Interface substitutions in a nanobody against BolA-like protein 3

The starting design was a 117-residue nanobody (VHH) that the model could not place on its target, BolA-like protein 3, with any certainty. All structures and binding effects here were computed, and none was measured.

Target sequence: MRSIFFRNKQLPWLLQRSQYTTEDKTEGEQRLLQILREKFPGLSAVHVEDVSGGCGSMYDVQIEAEEFRGKRTVMQHRMVNEALKCEIENMHGLRISTSVPDTSS

Starting nanobody: EVQLVESGGGLVQPGGSLRLSCVGSGRTDLISTQGWYRQAPGQEPEFLARIKRDGRTRYADSVKGRFTISRDLAKSTVYLQMDYLKPEDTAVYYCNAWVRGDFRDAWGQGTQVTVSS

Here is the predicted structure of the unmutated complex.
């Protein structure tokens, strides 16, 4: 039996840390994270990954933010595109995933 | 859904080496970025190393040159090779993974590493 089945799901410090460190990110990833944090003060989770092999031309963005509540997915994605508008001009691709925060915590 | 299990921790003397393993299961095809963190008692968690889907790596300055992250894609396993261990490396070591479609990282339960003479 692998110990993962007894994993403590109540490690809230790990959940709180997912949005705060930039030491594990490239400079391009850090720039996009900074913009998203500024444009979405209600975000609760964010991940940005350079998927272009380090060239900075393609990114995968996942963002969970209170600002998305009550909006359809297409509008949520439009909000992210608008926030990153100036950065998108230098990209070949951007994949966006959005979610509304769970109120259970 | 992805589950992660760390192993390979233990007691080691200063100057020694240890290799940690992190085995993933579930939707491992959605894993993109994987990494290692540690937390000593009474301290904040510390980033150590990460490896991207394309194989690019990054290390914290505190462990650069001593720790090496690697992976075996066929086994869905990520490794942390730790060389020249010091008492200051004593901590619980956690692996994590960013999984596309999940808005929270997947984390293992941790494995204890103790460096003491």
């Amino acid at each position: 039996m692998r110990s993962i089945f007894f994993r403590n799901k109540q490690l809230p410090w790990l959940l709180q840390r997912s949005q705060y460190t930039t030491e594990d990110k490239t400079e391009g990833e850090q720039r996009l994270l900074q913009i998203l944090r500024e444009k979405f003060p209600g975000l609760s989770a964010v991940h940005v990954e350079d998927v272009s092999g380090g060239c900075g031309s393609m990114y995968d963005v996942q963002i969970e933010a209170e600002e998305f509540r009550g909006k359809r997915t297409v509008m949520q994605h439009r909000m992210v595109n608008e926030a990153l508008k100036c950065e998108i001009e230098n990209m070949h691709g951007l994949r966006i995933s959005t979610s509304v925060p769970d109120t259970s915590s | 859904e992805v589950q992660l299990v760390e192993s390979g921790g233990g007691l080691v003397q200063p100057g020694g080496s240890l290799r940690l393993s992190c085995v993933g299961s579930g939707r491992t095809d959605l894993i993109s970025t994987q990494g290692w963190y540690r937390q000593a008692p009474g301290q904040e968690p510390e980033f150590l190393a990460r490896i991207k889907r394309d194989g690019r790596t990054r290390y914290a300055d505190s462990v650069k040159g001593r720790f090496t992250i690697s992976r075996d894609l066929a086994k869905s396993t990520v490794y942390l090779q730790m060389d020249y261990l010091k008492p200051e490396d004593t901590a619980v070591y956690y692996c994590n993974a960013w999984v596309r479609g999940d808005f929270r990282d997947a984390w293992g339960q941790g494995t204890q590493v103790t460096v003491s003479s």

Numbering runs sequentially along each chain and follows no antibody scheme. Residues are the binder's unless assigned to the target.

Design 1. D54E lengthened an acidic side chain in CDR2, and F103L replaced an aromatic ring in CDR3. Neither original residue had dependable contacts. Per the model, the pair probably impaired recognition of the target. The variant could not be placed reliably either, so the cause was unclear and the start remained the current lead.

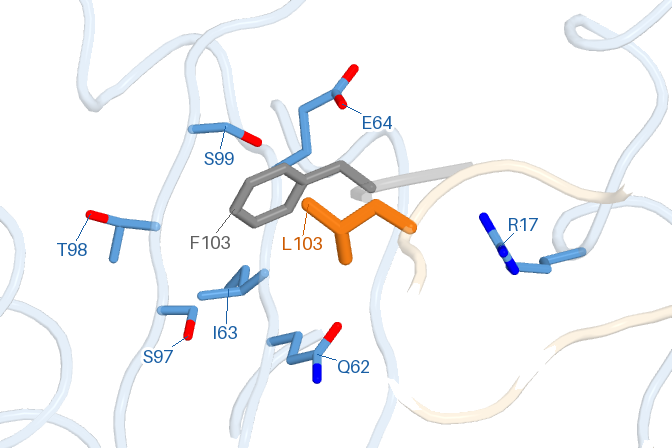
F103L beside target R17, Q62 to E64 and S97 to S99, with the old side chain gray, the new one orange and target residues blue. Dashes in these pictures mark polar contacts in a single prediction; the description keeps to bonds found in a majority of the models.

Design 2. R56K in CDR2 kept a positive charge, while F103W enlarged the CDR3 ring, both at positions with no established partners. Judged against the current lead, the predicted hold was looser. The placement stayed uncertain, and neither substitution could be singled out.

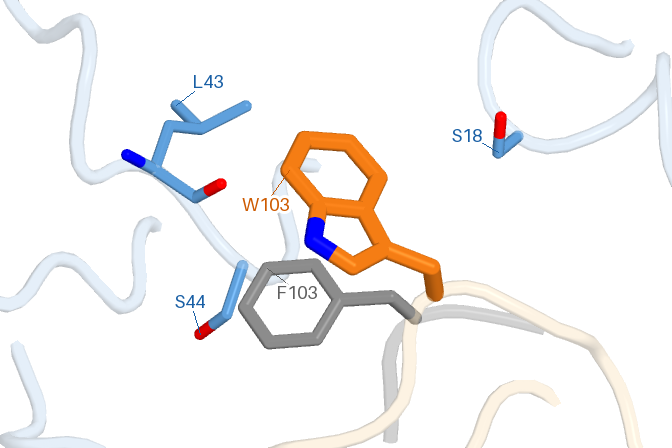
F103W near target S18, L43 and S44, with the old binder laid onto the new pose.

Design 3. R58N removed a CDR2 charge, and G101H added a side chain to a flexible CDR3 position, again with no known contacts to lose. Together they rendered the binder less potent in the prediction. No trustworthy pose emerged to explain why, and both were dropped.

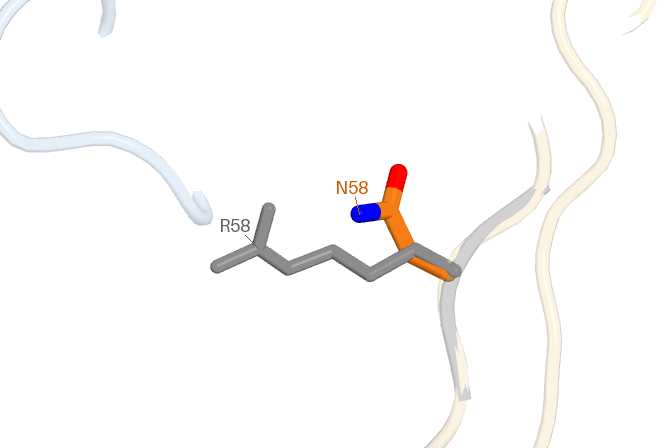
R58N, with the old binder laid onto the new pose and no target residue close enough to draw.

Design 4. R50W exchanged a CDR2 arginine, whose partners were undefined, for tryptophan. Modelled with the target, this variant was seemingly a stronger binder. A credible pose appeared, with W50 lying against target loop residues D24 and T26 and hydrogen bonding to the backbone of that D24. A broad, rigid ring with its own hydrogen-bond donor probably gave the loop something to settle on. This became the current lead.

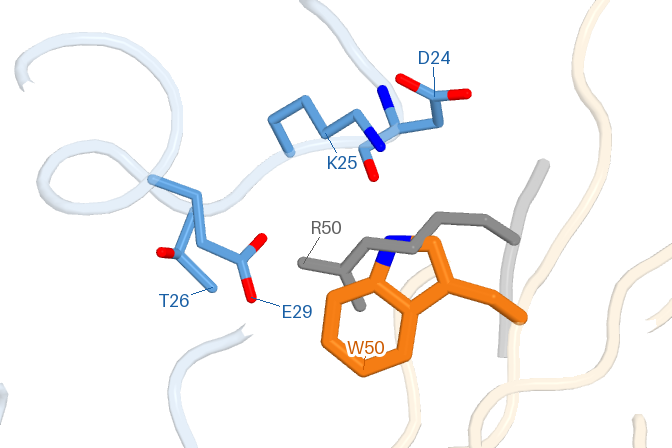
R50W with target D24, K25, T26 and E29.

Design 5. T33Y replaced a CDR1 threonine that hydrogen bonded to E49 on a target strand. The model indicated severely impaired binding. The pose became unreliable again, perhaps because tyrosine was too bulky for a position so close to the target's sheet.

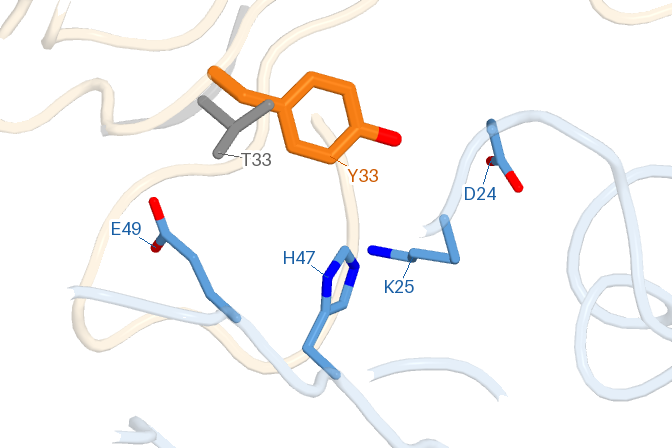
T33Y with target D24, K25, H47 and E49.

Design 6. D54Y put an aromatic ring in place of a CDR2 aspartate that only grazed target G53. Per the model, it probably damaged recognition badly. No dependable pose survived. So light a contact hardly explained the loss, though the ring may have crowded the target's glycine-rich loop.

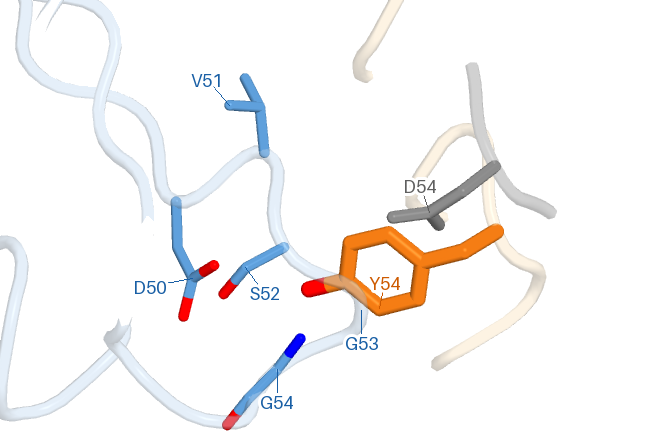
D54Y beside the target stretch from D50 to G54.

Design 7. R56E reversed a CDR2 charge. The arginine had formed a salt bridge and a backbone hydrogen bond with target D50 and rested against target G53 and G54. Compared with the current lead, the computed hold was firmer. E56 kept only the contact with target G53, but the pose shifted: K52 gained contact with target E49 and a hydrogen bond to the target D50 backbone, and framework P45 met target Y20. R58 lost its bond to the target K25 backbone. The new seating apparently outweighed the lost salt bridge, and R56E was carried forward.

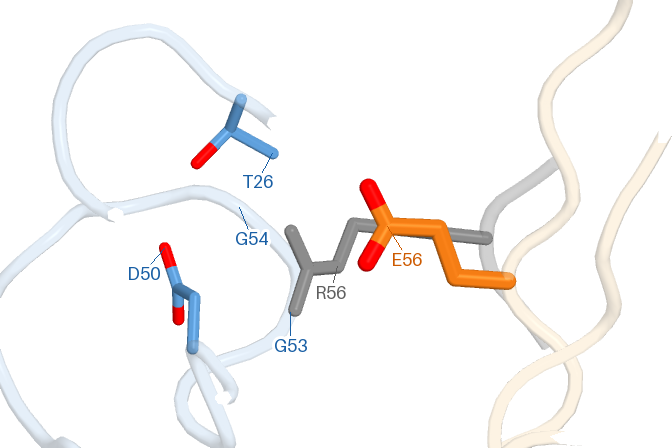
R56E with target T26, D50, G53 and G54.

Design 8. R100D and R104N removed two positive charges from CDR3. R100 had a salt bridge to target D60 and a hydrogen bond to target S97, and lay against target R95 despite their like charges. R104 had a salt bridge to target E64. The substitutions rendered the binder far less potent in the model, and the pose lost its definition. Sacrificing the salt bridges and putting an acid near target D60 were plausible causes, though their shares could not be separated.

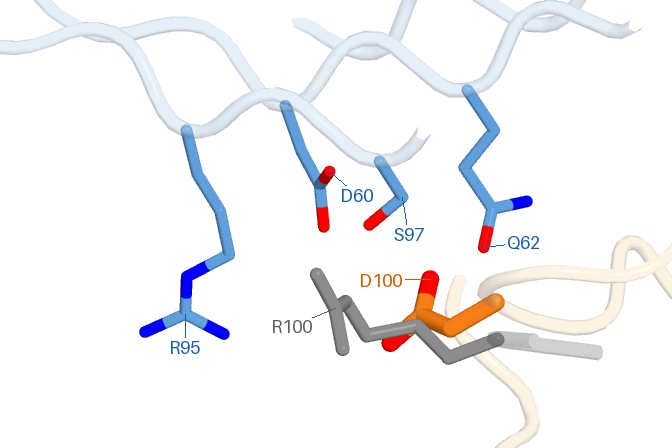
R100D with target D60, Q62, R95 and S97, the variant laid onto the earlier design's pose.

Design 9. F103W was made alone, replacing a phenylalanine that covered target Q62 to E64 and S97 to S99 on two strands. The modelled variant was seemingly a much weaker binder. It had no reliable placement, suggesting that the larger ring was hard to accommodate in this particular background.

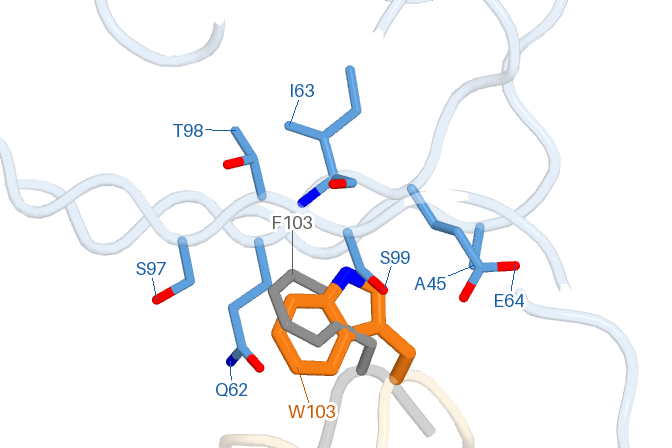
F103W with target A45, Q62 to E64 and S97 to S99.

Design 10. R100P changed only the arginine that engaged target D60, R95 and S97. The prediction was heavily impaired binding. The pose was again uncertain. Proline could supply neither the salt bridge nor the side-chain hydrogen bond, and may also have bent CDR3 unfavorably.

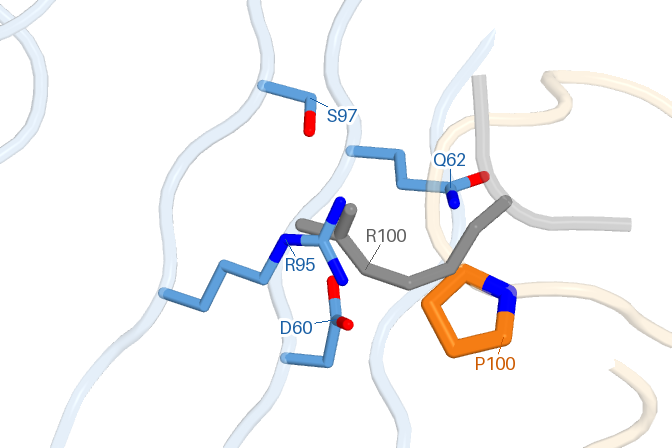
R100P with target D60, Q62, R95 and S97.

Design 11. D105Y replaced a CDR3 aspartate that just brushed target Q16 and H47. Per the model, recognition was probably left intact. In a shifted pose, Y105 hydrogen bonded to target H47 and W98 to target Q62, while P45 left target Y20. The gains and losses may have cancelled, and the current lead stayed as it was.

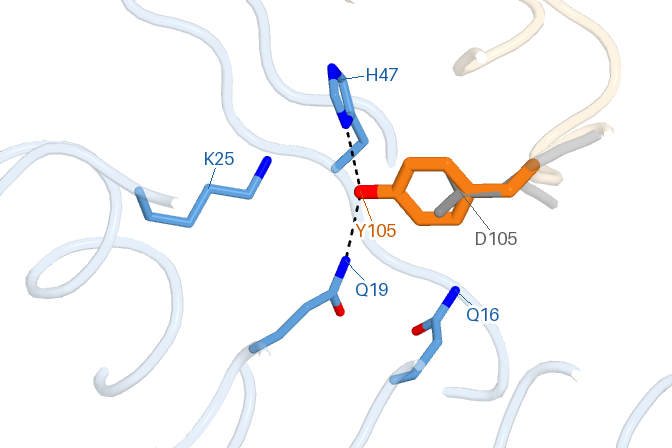
D105Y with target Q16, Q19, K25 and H47.

Design 12. T33P and D54S altered the threonine bonded to target E49 and the aspartate skimming target G53. Against the current lead, the predicted hold was much firmer. P33 rested on target H47, while S54 had no persistent partner. The binder resettled, bringing framework Q39 and P45 against target helix residue W13 and letting E56 hydrogen bond to the target G54 backbone. Compact side chains may have allowed this fit, consistent with the tyrosine results at both positions. Neither substitution was tested alone, and both were kept.

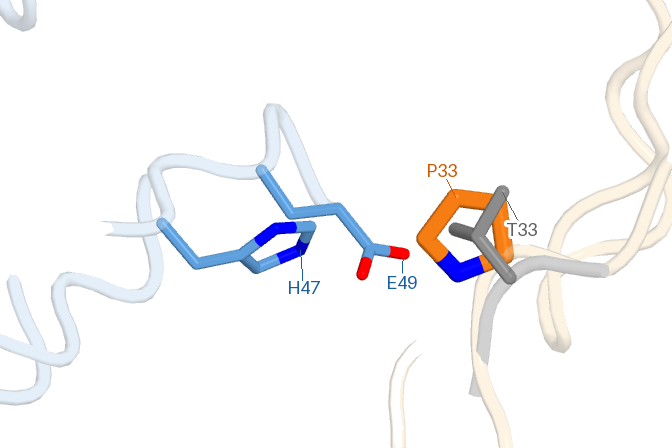
T33P with target H47 and E49.

Design 13. K52S shortened a CDR2 lysine that formed a salt bridge with target E29, lay along target E49 and hydrogen bonded to the target D50 backbone. It rendered the binder far less potent by the model's estimate. No convincing pose remained. Serine presumably lacked both the reach and the charge for this acidic patch.

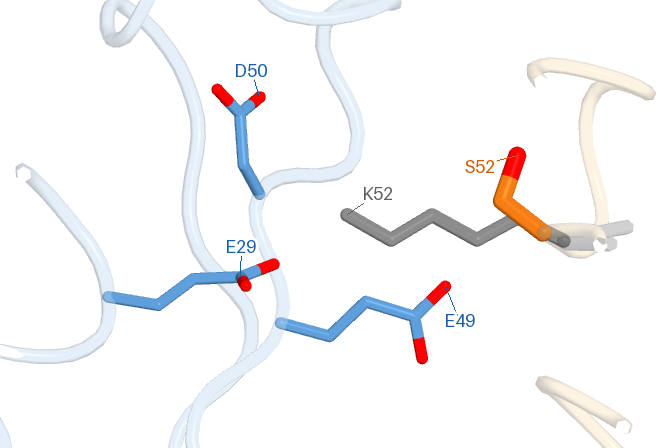
K52S with target E29, E49 and D50, the variant laid onto the earlier design's pose.

Design 14. F103G removed the ring spanning target Q62 to E64 and S97 to S99. In the computed complex, this was seemingly a far weaker binder. G103 only grazed target A45, P33 lost target H47, and W98 lost its bond to target Q62. The ring therefore appeared to steady the interface beyond its own patch.

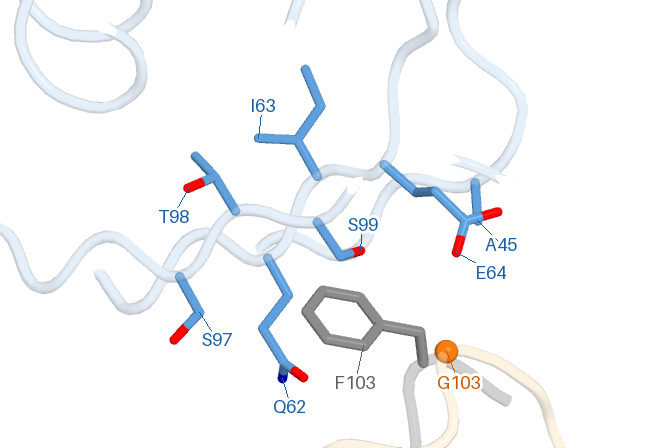
F103G with target A45, Q62 to E64 and S97 to S99.

Design 15. D29S, F103W and D105Y came together. D29 in CDR1 had no lasting contact, F103 covered its two target strands, and D105 by then had a salt bridge to target R17. The model indicated improved binding. W103 covered the same patch, S29 stayed free, and Y105 lightly touched target I4, R17, K25 and H47. P45 gained target L14, W50 gained contact with target T26, and the R100 backbone bonded to target Q62, while P33 left target H47 and E44 left target Y20. Since F103W alone had scored badly and D105Y had been neutral, their effects probably depended on the accompanying substitutions or the pose reached in design 12. All three entered the current lead.

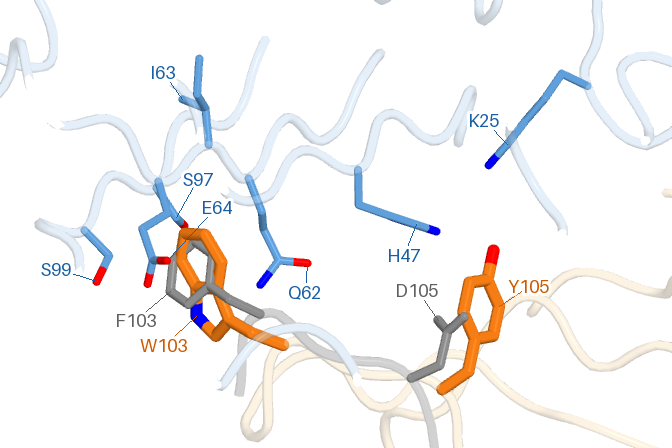
F103W and D105Y with target K25, H47, Q62 to E64, S97 and S99.

Design 16. R104I put a branched hydrophobic residue in place of a CDR3 arginine that now made only glancing contact with target R2. Per the model, it probably impaired recognition severely. The pose moved, and I104 found no stable partner. The contacts did not account for so large a drop.

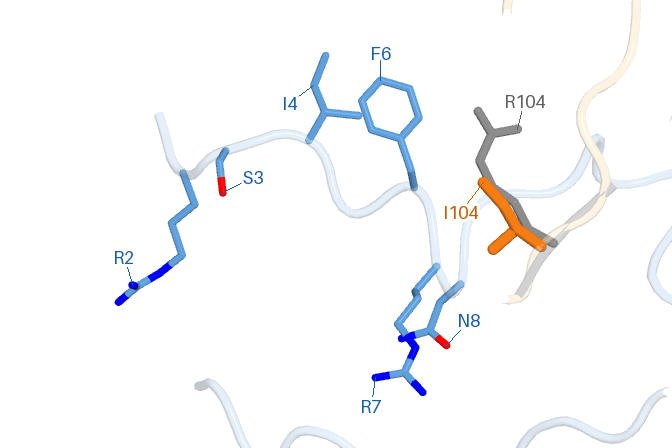
R104I with target R2, S3, I4, F6, R7 and N8.

Design 17. K52Y, E56S and W103F changed the lysine engaging target E29, E49 and D50, the glutamate at target G53 and G54, and the ring on the target's sheet. Relative to the current lead, the predicted hold was much looser. Y52 kept only target E49, S56 lost contact, and F103 covered the usual patch. The shifted pose brought P33 and Y105 to target H47, but cost S32 its bond to target E49 and W50 its backbone bond to target D24 and contact with target T26. It also put R53 near the like-charged target R95. Losing the lysine was a likely contributor, given K52S, but was not isolated here.

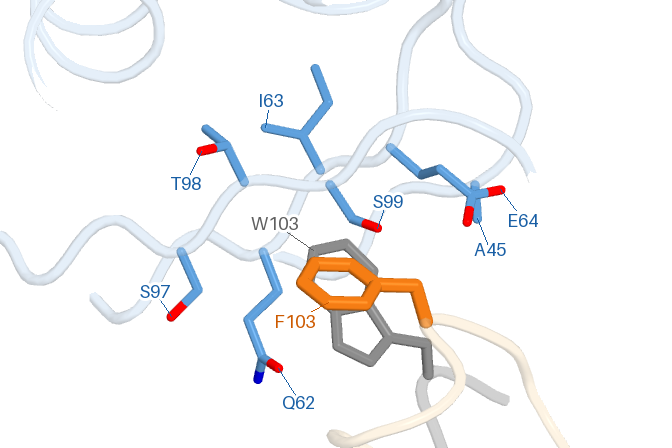
W103F with target A45, Q62 to E64 and S97 to S99.

The best design overall was design 15, carrying D29S, T33P, R50W, D54S, R56E, F103W and D105Y. It had a confidently modelled interface and was predicted to bind far better than the start.

Final nanobody: EVQLVESGGGLVQPGGSLRLSCVGSGRTSLISPQGWYRQAPGQEPEFLAWIKRSGETRYADSVKGRFTISRDLAKSTVYLQMDYLKPEDTAVYYCNAWVRGDWRYAWGQGTQVTVSS

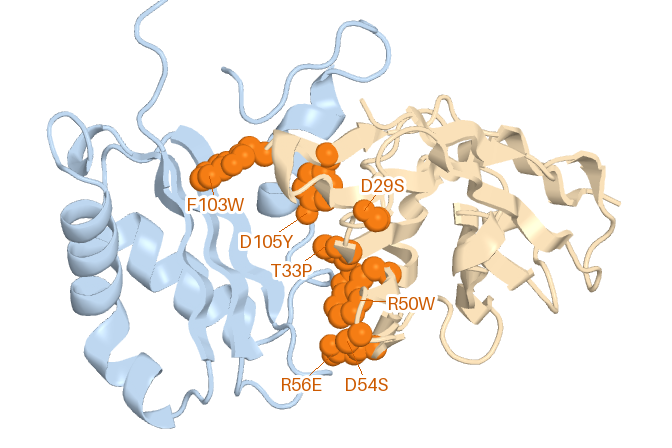
The whole final complex, with the target pale blue, the binder pale orange and side chains that differ from the start as orange spheres.

For this target, the predictions favored a CDR2 with tryptophan at 50 against target D24 and T26, lysine at 52 reaching target E29, E49 and D50, and glutamate at 56 beside target G53 and G54. On the target's sheet, they favored arginine at 100 paired with target D60 and an aromatic ring at 103, with tryptophan suiting only the later combination. W98 supported these at target H47 and Q62, as did S32 at target E49. The framework contributed too: P45, Y94 and W107 met the target's hydrophobic L11, W13 and L14 region, while Y37 and F47, along with CDR2's R58, held the target's E23 to K25 loop.

The predictions argued against bulky rings at 33 or 54, where proline and serine did well together, and against giving up K52, R100 or the ring at 103. They also favored keeping R104, although its contacts did not show why.